The target is a type II toxin-antitoxin system PemK/MazF family toxin from the Terrabacteria group.

Target sequence: MSQLLRGRIYRALPAGFDVDHYFVVVSNNARNRALPSVLAVRLTTRPKPVLSSIVEIPPDEVLSGRAVCDDVYELWDDEVRQDVGALSPATIRAIGEGLQAALGL

Starting nanobody, numbered sequentially rather than by an antibody scheme: EVKLVESGGGLVQPGGSLRLSCAASGSISRLLYIGWYRQTPGKQRDLVADIDNNGKKNYGDSVKGRFTISRDNTKNTVYLQMNSLKPEDTAVYYCYGQDKYRTDYWGQGTQVTVSS

Folding the sequences together gives this model.
């Protein structure tokens, strides 16, 4: 029932935030279509330590920054303000590896 | 670099209308989105409206149905049509946009006063 797609970046204001932030959807699309919400990680420009769970976004992507795979959020369609665009397959794979590192998988 | 300049603010009676303009000195297509925030004294800035580079529009809850955002890419300008104005709409209105590098662009602000 969610229309949000894995690998796409959304600008959104989910519960618990007071300003817009950017999120990349990391949950698989079969799950996304079956449930009302998606799982996403936040993209930040703040400096972060070098960890395998914190993935740099190449500067030629649709948005600059880094994905903090340690921080997984629930995102609902009505919290989304903009569909920014898709990350490349290589960057999506790198974020997947960051999630594995964060979760010990 | 993008510079944003607002115009069209002023004094209006309750129930009246104003149209704000935000002119950009660079291409507004460089921005992921552009719109307006407003600030009353002693309060945080609140979203009024924004429009993204695909034309999707967002409005704050208190202005839905009364305000309309639009853009004219040939004039590098974004407009806010404000109808049915209320005293609680009194604020400084700031044009605001952000690019893909997360750079914020703020205008200088324009005062809107709704008073009988």

All structures and binding changes described here were computed by a prediction model, not measured.

The first trial, R30S in the binder's CDR1 loop, was expected to help. Neither the arginine nor the serine kept a steady contact with the target, so the contacts did not explain the gain from swapping a long, charged side chain for a small, neutral one. The edit was kept, and this design became the reference, the running best on which new edits were made and judged.

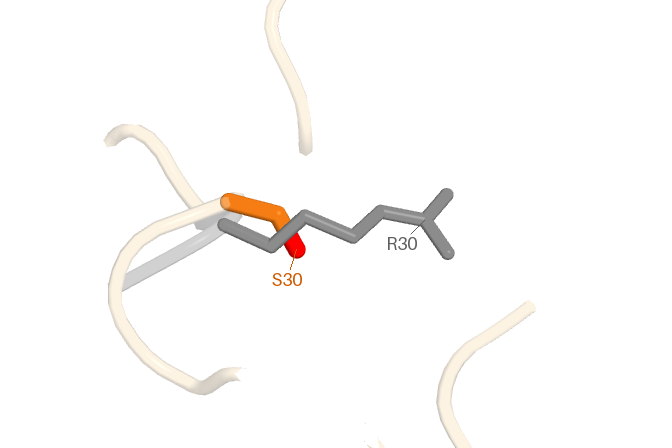
R30S, with the old side chain in gray and the new one in orange; target residues, blue in close-ups, are too distant to be drawn here. Throughout, dashed lines are the polar contacts of just the one model drawn; a bond that most other predictions lack is treated as absent in the text.

Next, D50S in CDR2 was predicted to be very damaging. The binder's D50 had formed a salt bridge with R11, on a strand of the target, whereas serine only grazed that arginine. Shorter and uncharged, it probably lacked both the reach and the attraction to hold it.

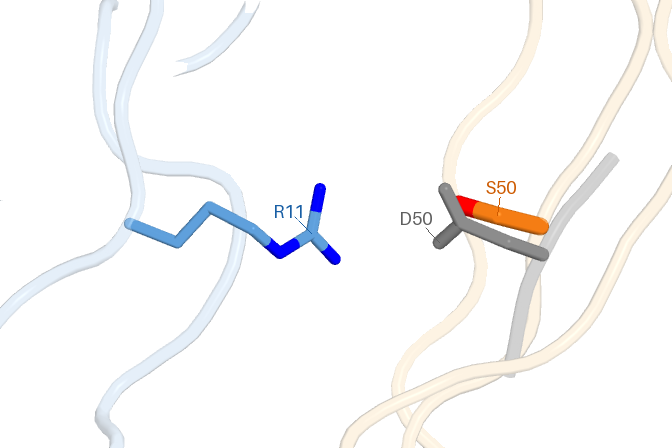
D50S on the binder, beside the target's R11.

With D50Q at the same position, the modelled interaction got much weaker. Glutamine made a hydrogen bond to the target's R11 in place of the salt bridge. Elsewhere, the binder's Y101 and R102 gained contacts with the target's S64, while its K56 lost a hydrogen bond to the target's V80 and its N58 stopped resting against the target's R81. Together with the serine result, this suggested that R11 called for a negative charge, and that a neutral hydrogen bond was not enough.

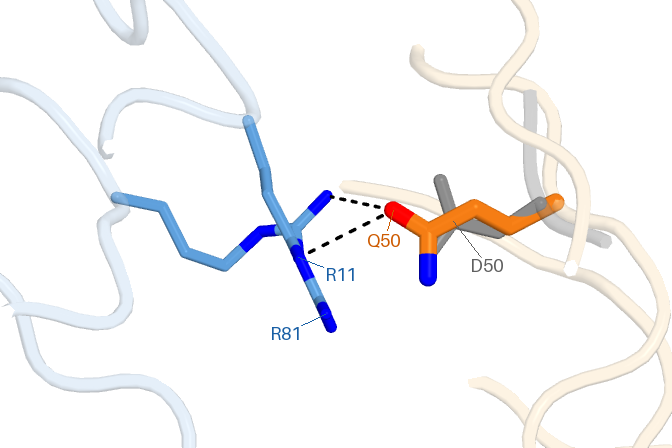
D50Q, shown with the target's R11 and R81.

D52N, also in CDR2, made the design far less likely to bind, by the model. The aspartate had lain against the target's Q82. Asparagine is nearly the same shape but neutral, so charge may have mattered, though the model could not place this variant with confidence and the reason remained uncertain.

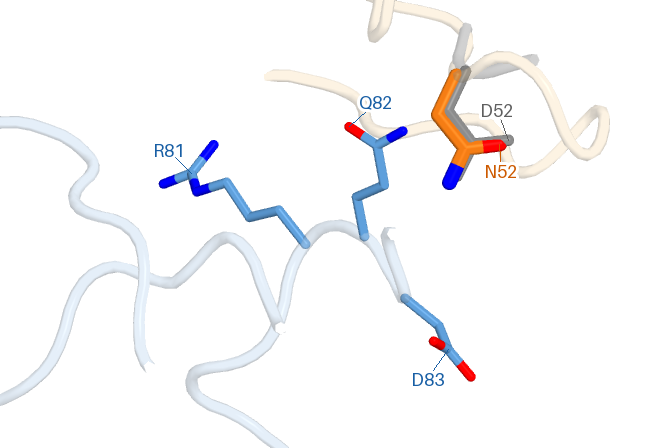
The D52N variant laid onto the reference's pose, with the target's R81, Q82 and D83.

In CDR1, Y33R was expected to hurt badly. The tyrosine had packed against the target's R11, and the edit replaced its aromatic ring with a positive charge that might repel that arginine. This was only a plausible reading, since no reliable bound arrangement emerged for the variant.

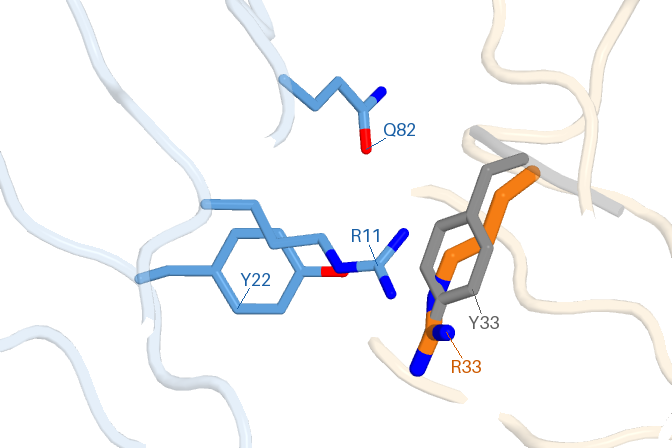
Y33R, with target residues R11, Y22 and Q82.

The R102Y variant, edited in CDR3, was expected to be a weaker binder. Arginine had rested against the target's Y22, T45 and L63. Tyrosine kept those neighbours, added the target's S64 and hydrogen-bonded to its backbone. The contacts gave no clear reason for the decline, although a rigid ring may have fitted less comfortably than a flexible chain.

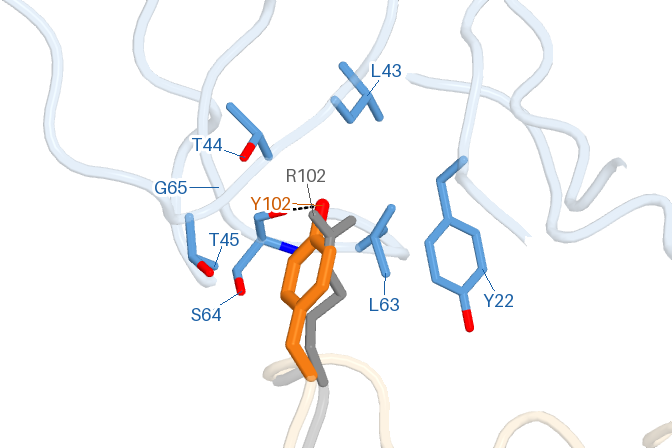
R102Y among the target's Y22, L43, T44, T45, L63 and S64.

K100V, nearby in CDR3, made the modelled interaction much weaker. Lysine had reached along a target loop, donating hydrogen bonds to the backbone of P59 and E61 and lying against V62. Valine retained only the hydrogen bond from its own backbone to the target's S64. A short, branched hydrocarbon has nothing to offer backbone carbonyl oxygens, which probably accounted for the loss.

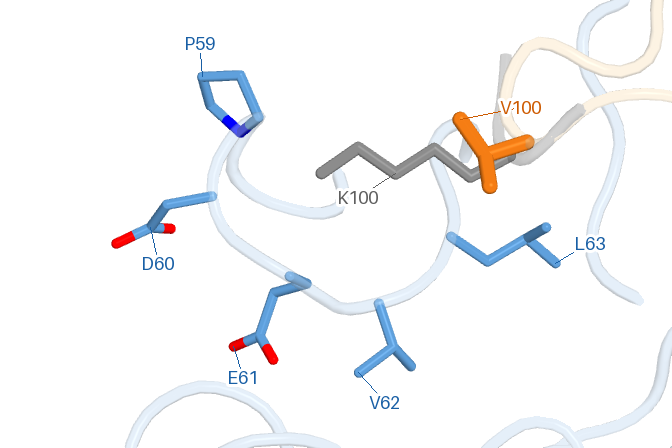
K100V next to the target loop from P59 to L63.

Back in CDR2, K56Y was predicted to be highly damaging. The lysine had hydrogen-bonded to the backbone of the target's V80 and leaned on R81, while tyrosine scarcely brushed R81. The binder's R102 gained a hydrogen bond to the target's S64 backbone, but that did not compensate. Position 56 seemed to need a flexible donor able to reach the target's main chain.

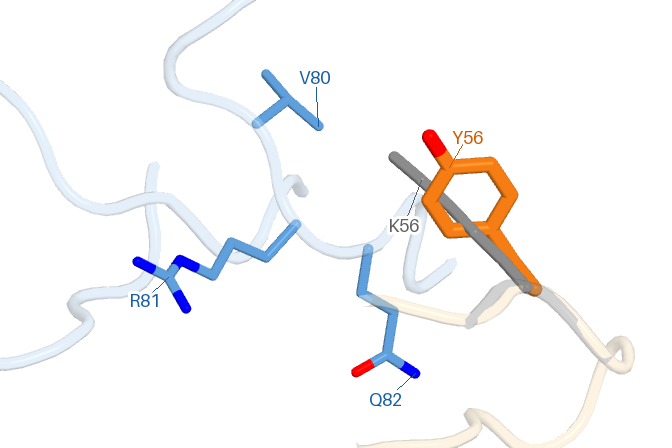
K56Y, with the target's V80, R81 and Q82.

R102M in CDR3 was predicted to be advantageous. Methionine preserved arginine's packing against the target's Y22, T45 and L63 and extended it to L43 and T44. Flexible like arginine but uncharged, and slimmer than tyrosine, it probably suited this largely nonpolar patch better than either. Elsewhere, the binder's L32 picked up the target's V84 and its Y101 settled against the target's S64, while its K56 lost the hydrogen bond to the target's V80. The design carrying R30S and R102M became the reference.

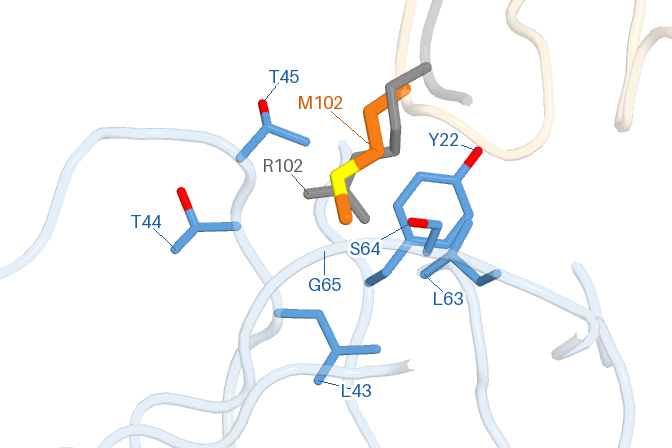
R102M among the target's Y22, L43, T44, T45, L63 and S64.

N58V in CDR2 was expected to hurt. Asparagine had both packed against the target's R81 and hydrogen-bonded to its backbone. Valine kept the packing but had no polar group for the bond, which was the likely cost.

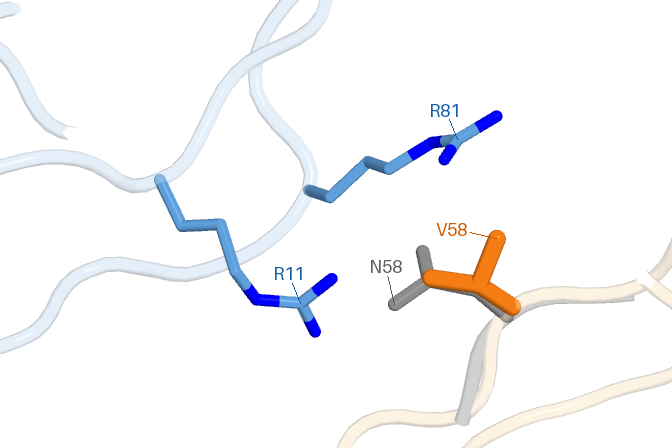
N58V, shown with the target's R11 and R81.

N53G, in the same loop, was predicted to be tolerated, with little change either way. Asparagine had made a hydrogen bond to the target's Q82, and glycine made no lasting contact. That bond apparently contributed little, as can happen when water is an equally good partner. The reference kept N53.

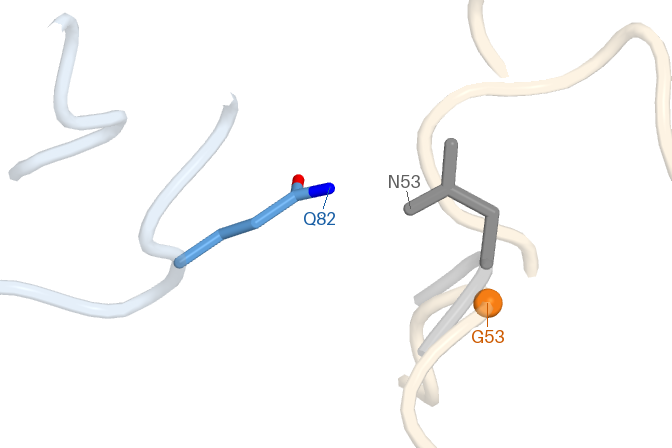
N53G beside the target's Q82.

With K100Y in CDR3, the design was much less likely to bind, by the model. Lysine's hydrogen bonds to the backbone of the target's P59 and E61 disappeared, as did the main-chain bond to S64, and tyrosine only skimmed V62, L63 and S64. The binder's neighbouring Y101 also came away from the target's S64. Like valine, the large ring seemed unable to stand in for lysine's amino group.

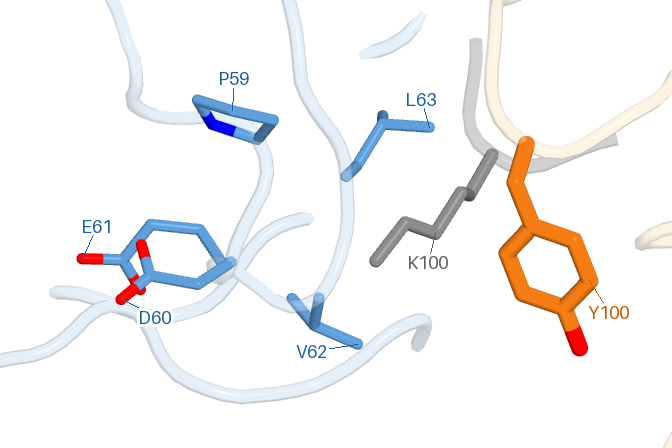
K100Y next to target residues P59 through L63.

One position along, Y101F left the modelled interaction about the same. Phenylalanine lay against the target's S64, as tyrosine had, and also touched P59. The tyrosine hydroxyl therefore looked dispensable, but the edit was not carried forward.

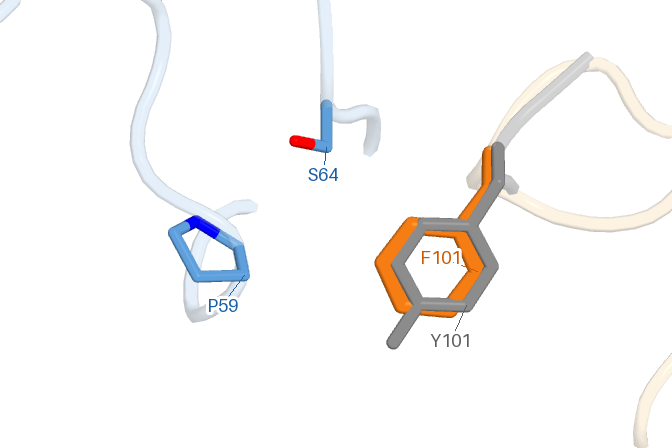
Y101F, with the target's P59 and S64.

K56R in CDR2 was expected neither to help nor to hurt. In this reference, lysine hydrogen-bonded to the backbone of the target's R81. Arginine did so too, while also bonding to the V80 backbone and packing against R81. Unlike tyrosine, it preserved a long, positively charged donor, which may have been all the position needed. The reference kept K56.

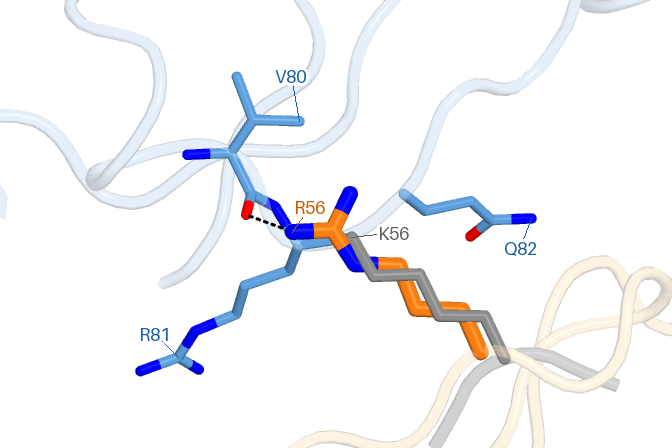
K56R alongside the target's V80, R81 and Q82.

The L32V variant, edited in CDR1, was expected to be a weaker binder. Like leucine, valine packed against the target's Y22 and V84 and bonded through its backbone to Q82, although the binder's Y101 lost its contact with the target's S64. The unchanged local partners did not explain the result, but the shorter side chain may have filled the space less snugly.

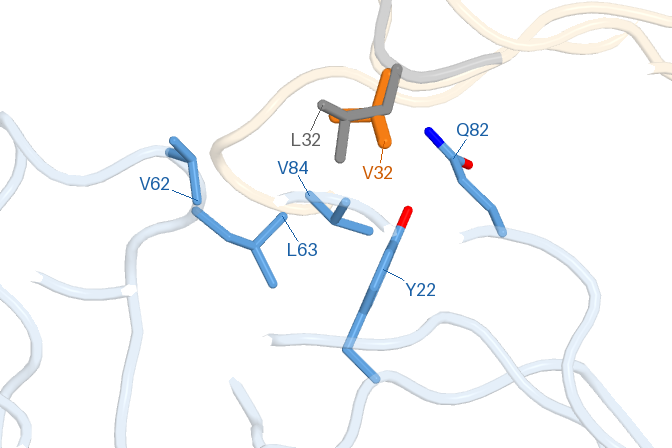
L32V among the target's Y22, V62, L63, Q82 and V84.

L32N was predicted to be severely damaging. The backbone hydrogen bond to the target's Q82 survived, but the packing against Y22 and V84 did not. Asparagine is close to leucine in size, so its polarity was the likelier problem beside these hydrophobic residues.

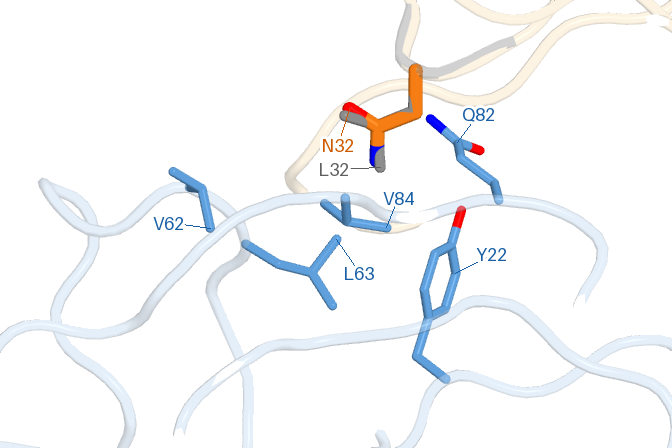
L32N, with the target's Y22, V62, L63, Q82 and V84.

With L32T, the modelled interaction got far weaker. Threonine kept the backbone bond to the target's Q82 and formed a hydrogen bond to Y22, but gave up leucine's packing against Y22 and V84. The binder's Y101 also lost touch with the target's S64. Since the similarly shaped valine had cost less, nonpolar surface appeared to matter more here than an added hydrogen bond.

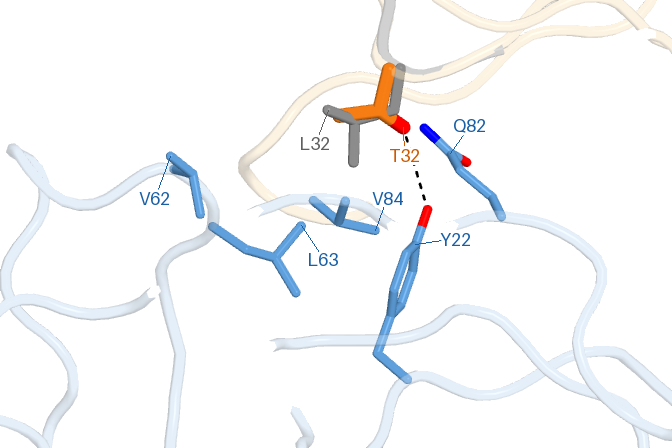
L32T, shown with target residues Y22, V62, L63, Q82 and V84.

The best design overall carried R30S and R102M. It was expected to be a much stronger binder than the starting nanobody, and its interface was predicted with confidence.

Final sequence: EVKLVESGGGLVQPGGSLRLSCAASGSISSLLYIGWYRQTPGKQRDLVADIDNNGKKNYGDSVKGRFTISRDNTKNTVYLQMNSLKPEDTAVYYCYGQDKYMTDYWGQGTQVTVSS

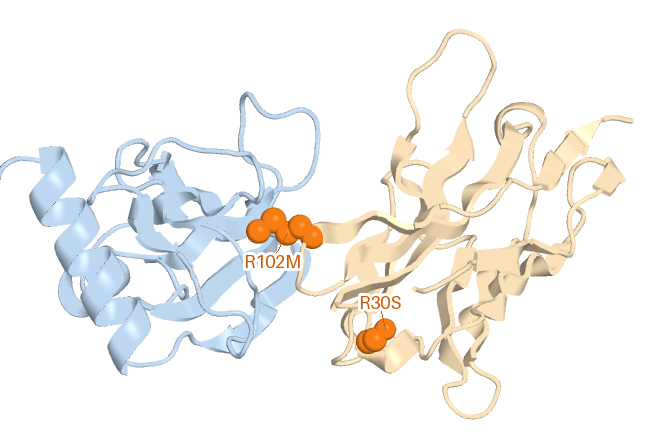
The whole final complex, with the target in pale blue, the binder in pale orange and the side chains that differ from the start as orange spheres.

For this target, the predictions favored hydrophobic packing around its Y22, supplied by leucine at binder position 32 and flexible methionine at 102. At the target's R11, they favored the binder's negatively charged D50 and aromatic Y33. They also favored keeping the binder's D52 against the target's Q82, though the structural reasons at 33 and 52 were less certain. The target's accessible backbone was best met by hydrogen-bonding side chains on the binder: lysine at 100 for the loop holding P59 and E61, and asparagine at 58 with lysine or arginine at 56 for the strand at R81.

Away from the contacts, serine was preferred to arginine at binder position 30, while 53 tolerated glycine and 101 tolerated phenylalanine. The changes to avoid, by the model, were neutralizing D50 or D52, putting arginine at 33, shortening L32 or making it polar, removing the side-chain donor at 58 or 100, and placing a bulky tyrosine at 56, 100 or 102.